The target was the MutS_I domain-containing protein from Desulfonema magnum.

Target sequence: MLLTVPPFPVKLVTRYNELKQEAPDCVLLMQVGAFMQVMNDDARAVSEITGLKLQMFGDADDPVVLGGFPKSGMDKYVGRLVRAGRSVAIAPPG

Starting nanobody, numbered sequentially along the chain: QVQLQESGGGLVQAGGSLRLSCAASGSIDYDATMGWYRQAPGKQREFVAISYIAMTHYAGSVKGRFTISRDNAKNTVYLQMNSLEPEDTAVYYCNVYYLGDEYWGQGTQVTVSA

Modelled complex:
Amino acid sequence: MLLTVPPFPVKLVTRYNELKQEAPDCVLLMQVGAFMQVMNDDARAVSEITGLKLQMFGDADDPVVLGGFPKSGMDKYVGRLVRAGRSVAIAPPG
Amino acid sequence: QVQLQESGGGLVQAGGSLRLSCAASGSIDYDATMGWYRQAPGKQREFVAISYIAMTHYAGSVKGRFTISRDNAKNTVYLQMNSLEPEDTAVYYCNVYYLGDEYWGQGTQVTVSA
Repeated sequence: MLLTVPPFPVKLVTRYNELKQEAPDCVLLMQVGAFMQVMNDDARAVSEITGLKLQMFGDADDPVVLGGFPKSGMDKYVGRLVRAGRSVAIAPPG
Repeated sequence: QVQLQESGGGLVQAGGSLRLSCAASGSIDYDATMGWYRQAPGKQREFVAISYIAMTHYAGSVKGRFTISRDNAKNTVYLQMNSLEPEDTAVYYCNVYYLGDEYWGQGTQVTVSA
């Protein structure tokens, strides 16, 4: 019946944005546990290039867009991004 | 289509613990958003916790006491509830977002006695 945009942890996007400042021209892949995560404009870019499915969170008018994939898939996704002409930055577990 | 089955509810004394489980059947994968909501009598349903990929997020009232986890091989999400308080008494609902659709379980009752 009603679709609800799930709530979003502000701290996670803040950390991603801080790391993004160090590599603004790169697609940032942030490792969290066994997964690589992308957010917002980088998530949209990865989705367009690779078909990665995305999930929206927070306010429908200003959502946070997340995507992610298992770390074991790193070569596949990074390879596709590089072939599409994108630079990739990887933030290890912190 | 996705079907959800919760389990693990029950009656517990304040200070006690329970572990809720929600098994999802059907075609979902690691990129489903799975979570828990709860509804106490006479109140609106409220958010408890969600898990998406490696991201977890909690309602402030449960942070530090509840832990969401998932086993992607079993398409199952868990809610470990520690230090339970009478105010945690509610029906707990499993929720899944997948490929633009939202799914709900039938709920499991958790009752915390003083």

All structures and binding outcomes below were computed predictions, and none was an experimental measurement.

The first candidate carried Tyr30His+Tyr52Arg. In the nanobody's CDR1, Tyr30 had rested against target Phe35, Phe69 and Pro70; in CDR2, Tyr52 had touched target Gln55, Phe57 and Leu66 and hydrogen-bonded to the Leu66 backbone. The pair was predicted to weaken binding greatly, and no reliable complex emerged. More polar side chains probably suited these hydrophobic patches poorly, though neither swap could be singled out.

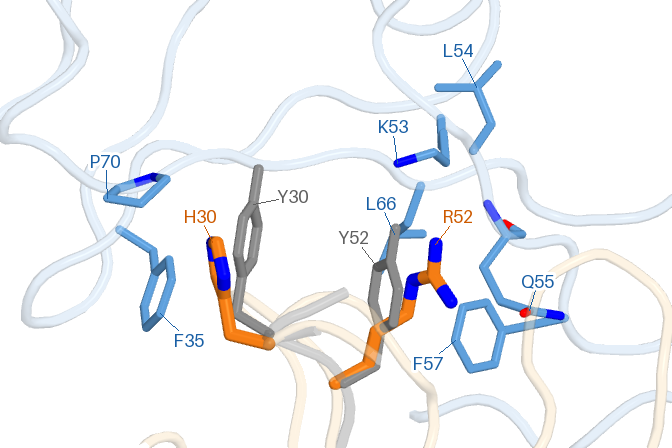
Tyr30His+Tyr52Arg laid onto the earlier pose near target Phe35, Gln55, Phe57, Leu66 and Pro70, with old side chains gray, new ones orange and target residues blue. In every panel, a dashed line is a polar contact in that particular model; some don't hold up in repeat predictions, and the text doesn't count them.

Thr33Ser+Asn95Arg changed a CDR1 threonine that hydrogen-bonded to target Gln55 and touched Phe57, and a CDR3 asparagine with no lasting contact. A large boost in binding was predicted, making this the incumbent. Ser33 kept only the Gln55 bond, while Arg95 reached the backbone of target Thr4, which binder Tyr97 released. The backbones of binder Asp31 and Tyr97 now also bonded to Gln55. Arginine's reach and serine's smaller size may both have helped the loops settle.

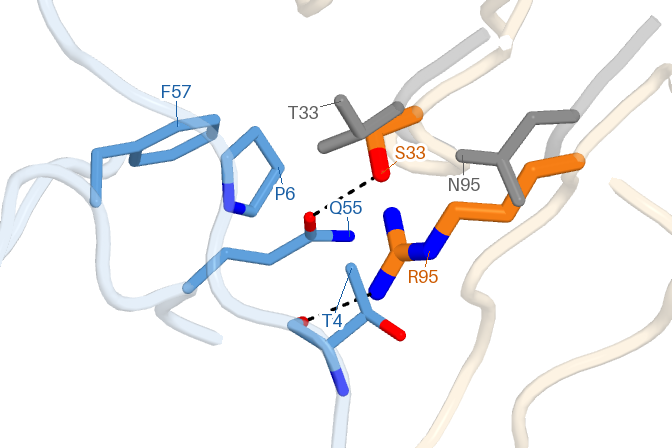
Thr33Ser+Asn95Arg with target Thr4, Pro6, Gln55 and Phe57.

Tyr52Met on its own replaced the ring lying against target Gln55, Phe57 and Leu66. It was predicted to diminish binding sharply. The nanobody could not be placed with confidence, suggesting that a flexible hydrophobic chain was no substitute for a flat ring.

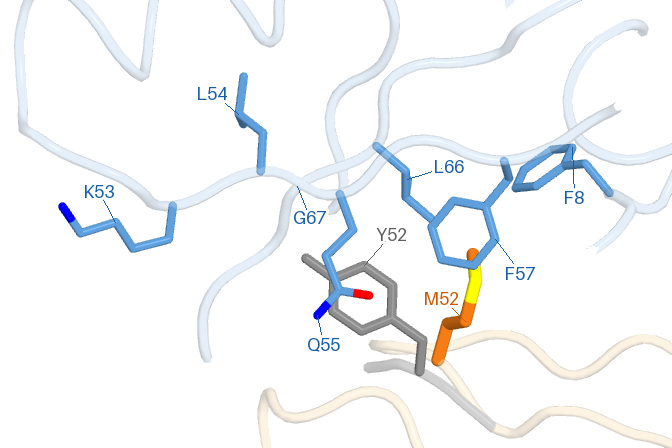
Tyr52Met overlaid on the earlier pose, beside target Gln55, Phe57 and Leu66.

In Ser33Asp, the residue exchanged was the serine bonded to target Gln55. Predicted binding weakened greatly, and the model found no dependable arrangement. A carboxylate may have been costly to bury where a neutral hydroxyl had fitted.

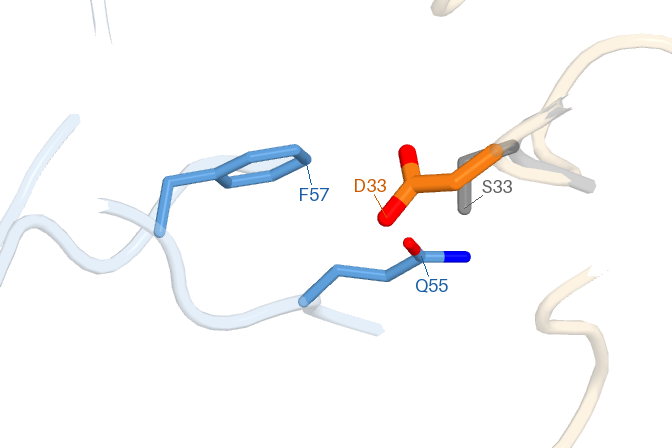
Ser33Asp superimposed on the earlier pose, with target Gln55 and Phe57.

Leu99Lys+Glu102Arg altered CDR3, where Leu99 had leaned on target Lys53 and Glu102 had touched Leu3 and hydrogen-bonded to both the backbone and side chain of Thr4. This candidate was predicted to weaken binding substantially. Lys99 made no stable contact and Arg102 merely lay against Thr4, although binder Tyr37, Arg45 and Trp104 now met Leu3. Lost hydrogen bonds and repulsion from target Lys53 were both plausible causes.

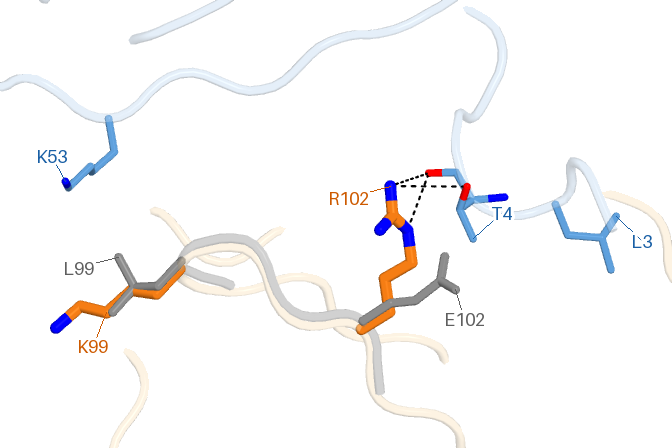
Leu99Lys+Glu102Arg with target Leu3, Thr4 and Lys53.

The next candidate, Ser33Glu+Arg95Leu, replaced the hydrogen-bonding partners of target Gln55 and the Thr4 backbone. The prediction was for much weaker binding, with no credible pose. Leucine's side chain could not donate arginine's bond, and glutamate may have repeated aspartate's problem at binder position 33.

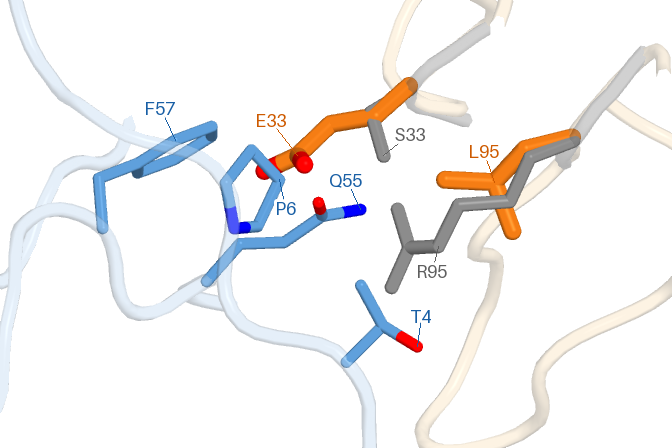
Ser33Glu+Arg95Leu laid onto the earlier pose, near target Thr4, Pro6, Gln55 and Phe57.

Tyr52Phe+Met55Gly involved the tyrosine bonded to the backbone of target Leu66 and a CDR2 methionine nestled among target Phe8, Pro9, Leu12, Phe57 and Leu66. Together the swaps were predicted to diminish binding severely, leaving the placement uncertain. Glycine presumably left that hydrophobic pocket empty, but this candidate could not separate that loss from the missing tyrosine hydroxyl.

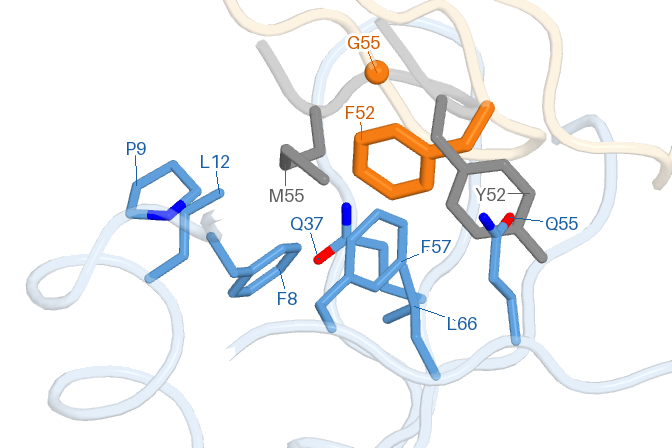
Tyr52Phe+Met55Gly with target Phe8, Pro9, Leu12, Phe57 and Leu66.

Ala32Thr enlarged a CDR1 residue that only grazed target Gln55. Binding was predicted to weaken considerably. Thr32 found no steady partner, and binder Asp31 and Ser33 both lost their hydrogen bonds to Gln55, although Asp31 gained a salt bridge with target Lys53. The branched side chain probably shifted the loop.

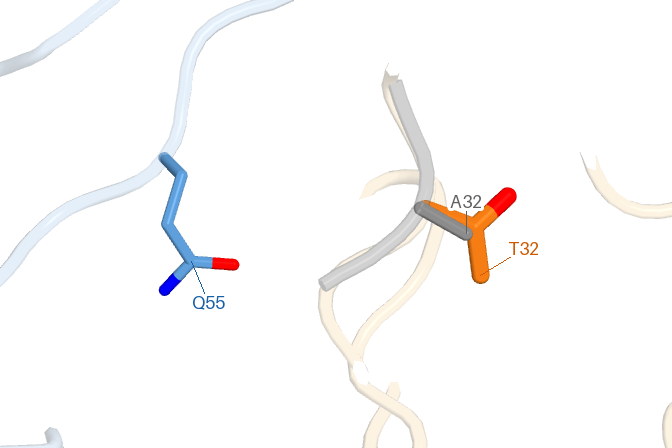
Ala32Thr beside target Gln55.

With Tyr52Ser+His57Thr, two CDR2 rings were exchanged: the tyrosine against target Gln55, Phe57 and Leu66, and the histidine against target Pro7, Phe8 and Pro9. A steep drop in binding was predicted, and no trustworthy complex formed. The smaller side chains probably covered too little surface, consistent with the earlier cost of removing the tyrosine ring alone.

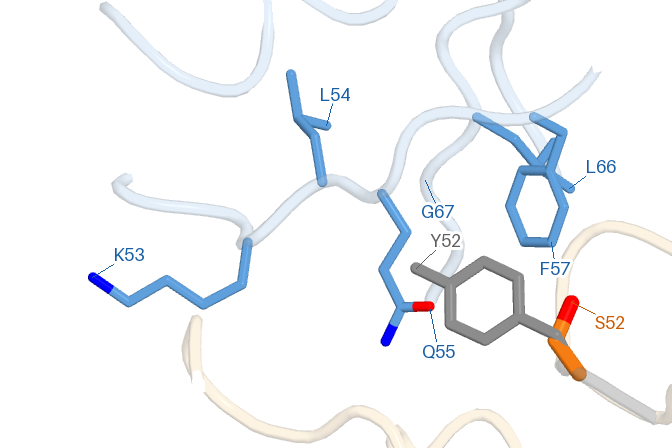
Tyr52Ser overlaid on the earlier pose, with target Gln55, Phe57 and Leu66.

Asp31Gln+Ser33Gln changed two CDR1 residues bonded to target Gln55, the first through its backbone and the second through its side chain. The swaps were predicted to diminish binding greatly, and the pose became unreliable. Since glutamine is neutral, size as well as charge may have mattered at binder position 33, although Asp31Gln could have contributed.

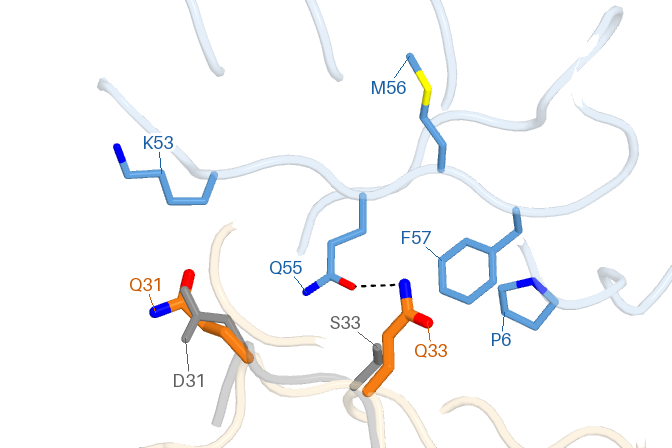
Asp31Gln+Ser33Gln with target Pro6, Lys53, Gln55 and Phe57.

His57Asn+Tyr97Phe replaced the histidine on target Pro7, Phe8 and Pro9, and a CDR3 tyrosine that touched target Leu3 and Gln55 and bonded to Gln55 through its backbone. This pair was predicted to strengthen binding and became the incumbent. Asn57 hydrogen-bonded to the Pro7 backbone while still touching Pro9, and Phe97 retained the tyrosine's contacts. The amide bond to an exposed carbonyl was a plausible benefit, but neither swap was tested alone.

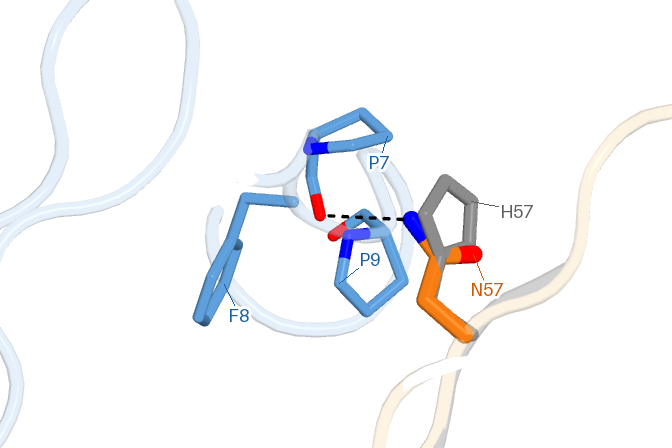
His57Asn with target Pro7, Phe8 and Pro9.

Tyr30Ile+Phe97Asp exchanged the ring on target Phe35, Phe69 and Pro70 and the ring on target Leu3 and Gln55. The model predicted that binding would weaken markedly. Ile30 no longer reached Phe69, and Asp97 only brushed Gln55, without the backbone bond. Binder Asp31 also lost its bond to Gln55. Reduced aromatic coverage at either site may have loosened the interface.

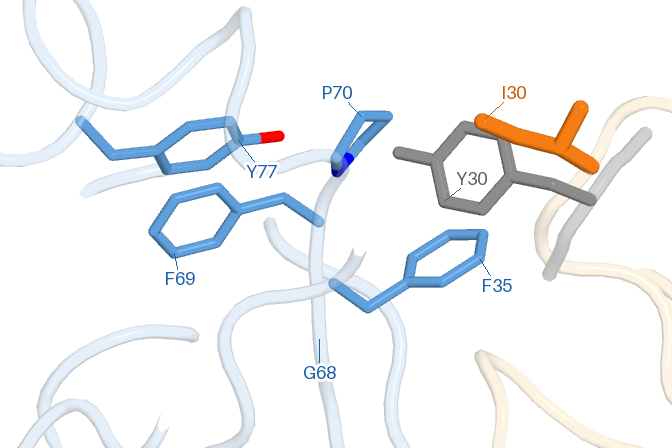
Tyr30Ile with target Phe35, Phe69, Pro70 and Tyr77.

Tyr30Arg+Ile50Leu paired another swap of that tyrosine with one at a CDR2 isoleucine touching target Pro6. Binding was predicted to diminish greatly. Leu50 kept Pro6 and added target Phe57, but Arg30, like isoleucine before it, missed Phe69, and binder Asp31 again lost its Gln55 bond. The repetition suggested that tyrosine helped position CDR1, though Ile50Leu may have shared the responsibility.

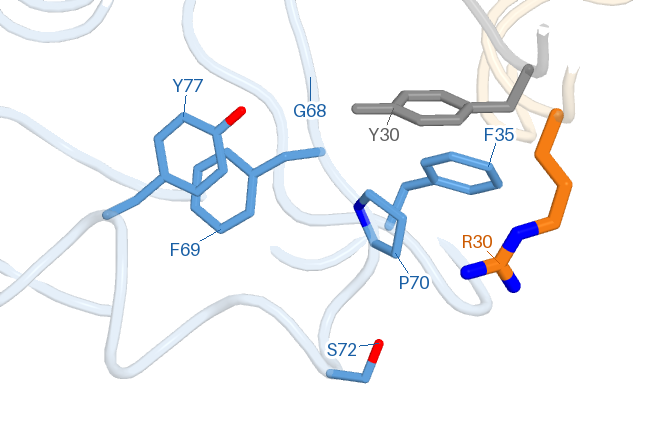
Tyr30Arg with target Phe35, Phe69, Pro70 and Tyr77.

In Asn57Ile+Phe97Ser, the outgoing residues were the asparagine bonded to the backbone of target Pro7 and the phenylalanine against target Leu3 and Gln55. A large weakening of binding was predicted. Ile57 touched target Pro7, Pro9 and Phe57 without a hydrogen bond, and Ser97 retained only its backbone bond to Gln55. The added hydrophobic contact apparently did not make up for the lost amide and ring.

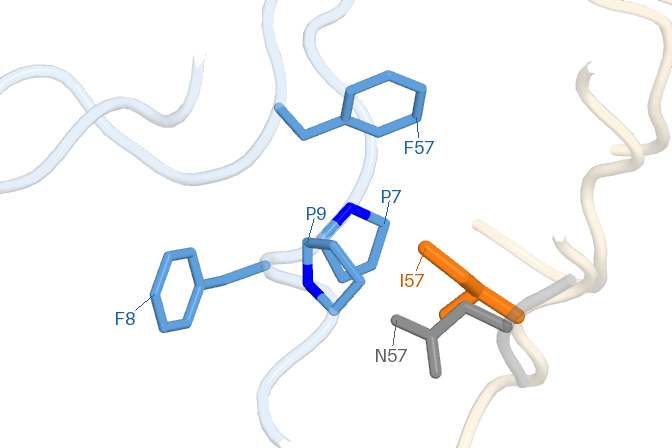
Asn57Ile with target Pro7, Phe8, Pro9 and Phe57.

Tyr52Phe, now by itself, removed the hydroxyl from the ring that touched target Gln55, Phe57 and Leu66 and bonded to the Leu66 backbone. The swap was predicted to boost binding, and this candidate took over as incumbent. Phe52 kept the ring contacts without the bond. Binder Ile53 gained contact with Leu66 and replaced binder Ala54 in making a backbone hydrogen bond to target Gln37, so CDR2 may have seated more snugly. In hindsight, Met55Gly was the likelier liability in Tyr52Phe+Met55Gly, although the backgrounds differed.

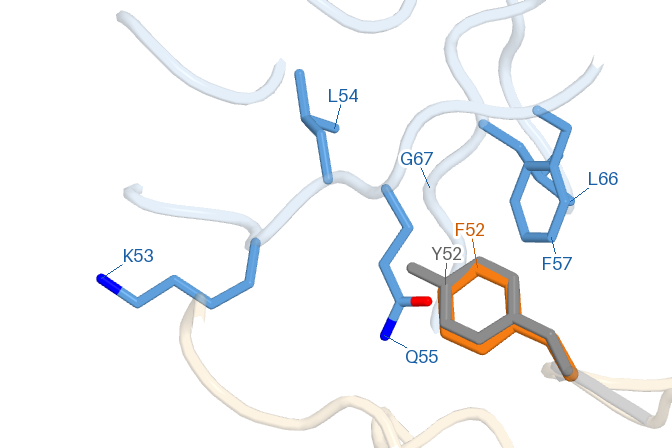
Tyr52Phe with target Gln55, Phe57, Leu66 and Gly67.

Phe52Met then exchanged the phenyl ring on target Gln55, Phe57 and Leu66 for a thioether chain. It was predicted to weaken binding drastically, with no well-defined complex. This echoed Tyr52Met and pointed to a need for aromatic shape beyond hydrophobicity.

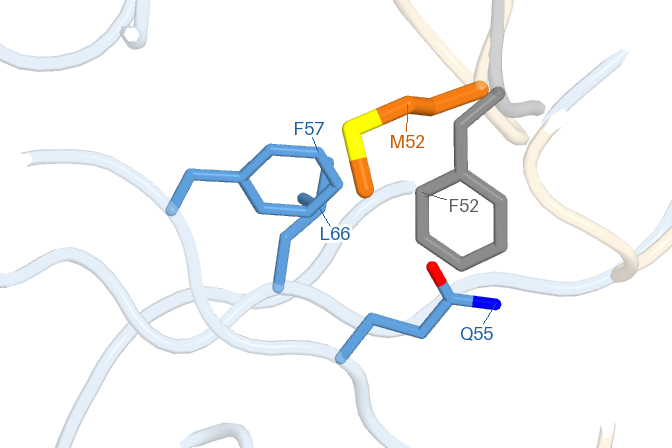
Phe52Met superimposed on the earlier pose, beside target Gln55, Phe57 and Leu66.

Leu99Glu put an acidic residue in place of the CDR3 leucine resting on target Lys53. Predicted binding diminished. Glu99 formed no salt bridge or other persistent contact, and the CDR2 backbone bonds to target Gln37 moved from Ile53 to Ala54 and Met55. Since lysine had also lost contact here, leucine was probably using the hydrocarbon stem of Lys53.

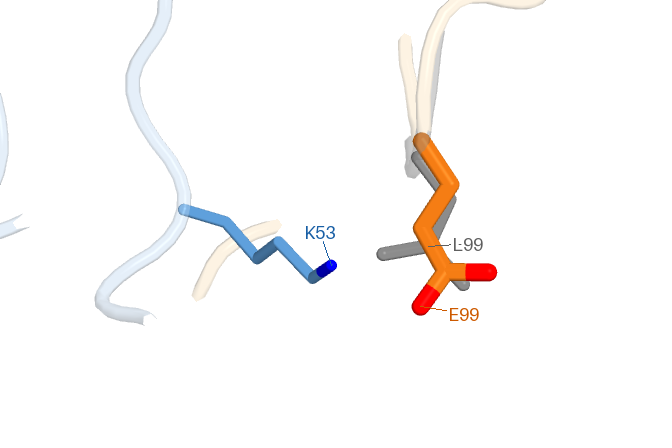
Leu99Glu beside target Lys53.

The best design overall carried Thr33Ser+Tyr52Phe+His57Asn+Asn95Arg+Tyr97Phe. It had a confidently modelled interface and was predicted to bind far more strongly than the starting nanobody.

Final sequence: QVQLQESGGGLVQAGGSLRLSCAASGSIDYDASMGWYRQAPGKQREFVAISFIAMTNYAGSVKGRFTISRDNAKNTVYLQMNSLEPEDTAVYYCRVFYLGDEYWGQGTQVTVSA

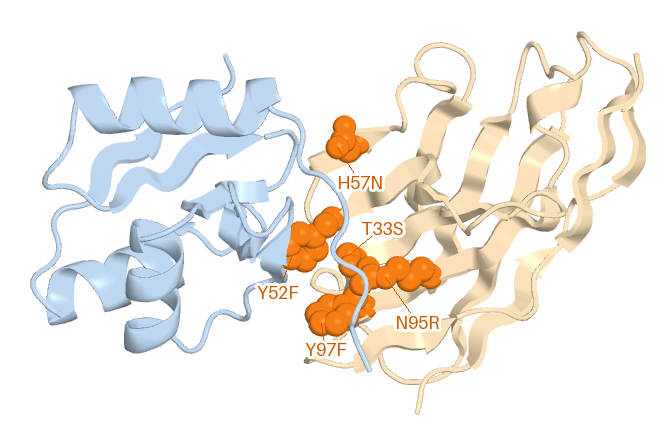
The whole final complex, with the target pale blue, the nanobody pale orange and the side chains that differ from the start as orange spheres.

The predictions favored a hydrophobic center, with phenylalanine at binder position 52 against target Gln55, Phe57 and Leu66, and binder Met55 filling the pocket beside target Phe8, Pro9 and Leu12. On the flanks, the better designs kept Tyr30 over target Phe35, Phe69 and Pro70, an aromatic residue at 97 against target Leu3 and Gln55, and Leu99 along target Lys53. Their polar anchors were a small, neutral Ser33 bonded to target Gln55, Asn57 bonded to the Pro7 backbone, and Arg95 and Glu102 holding target Thr4. Apart from positions 32, 33, 52 and 99, these preferences rested on paired swaps and were less certain.

The predictions disfavored nonaromatic residues at binder position 52, threonine in place of Ala32, acidic or long side chains at 33, and charge at 99. An individual hydrogen bond or salt bridge counted for less, it seemed, than keeping the hydrophobic patches covered and the loops seated around target Gln55.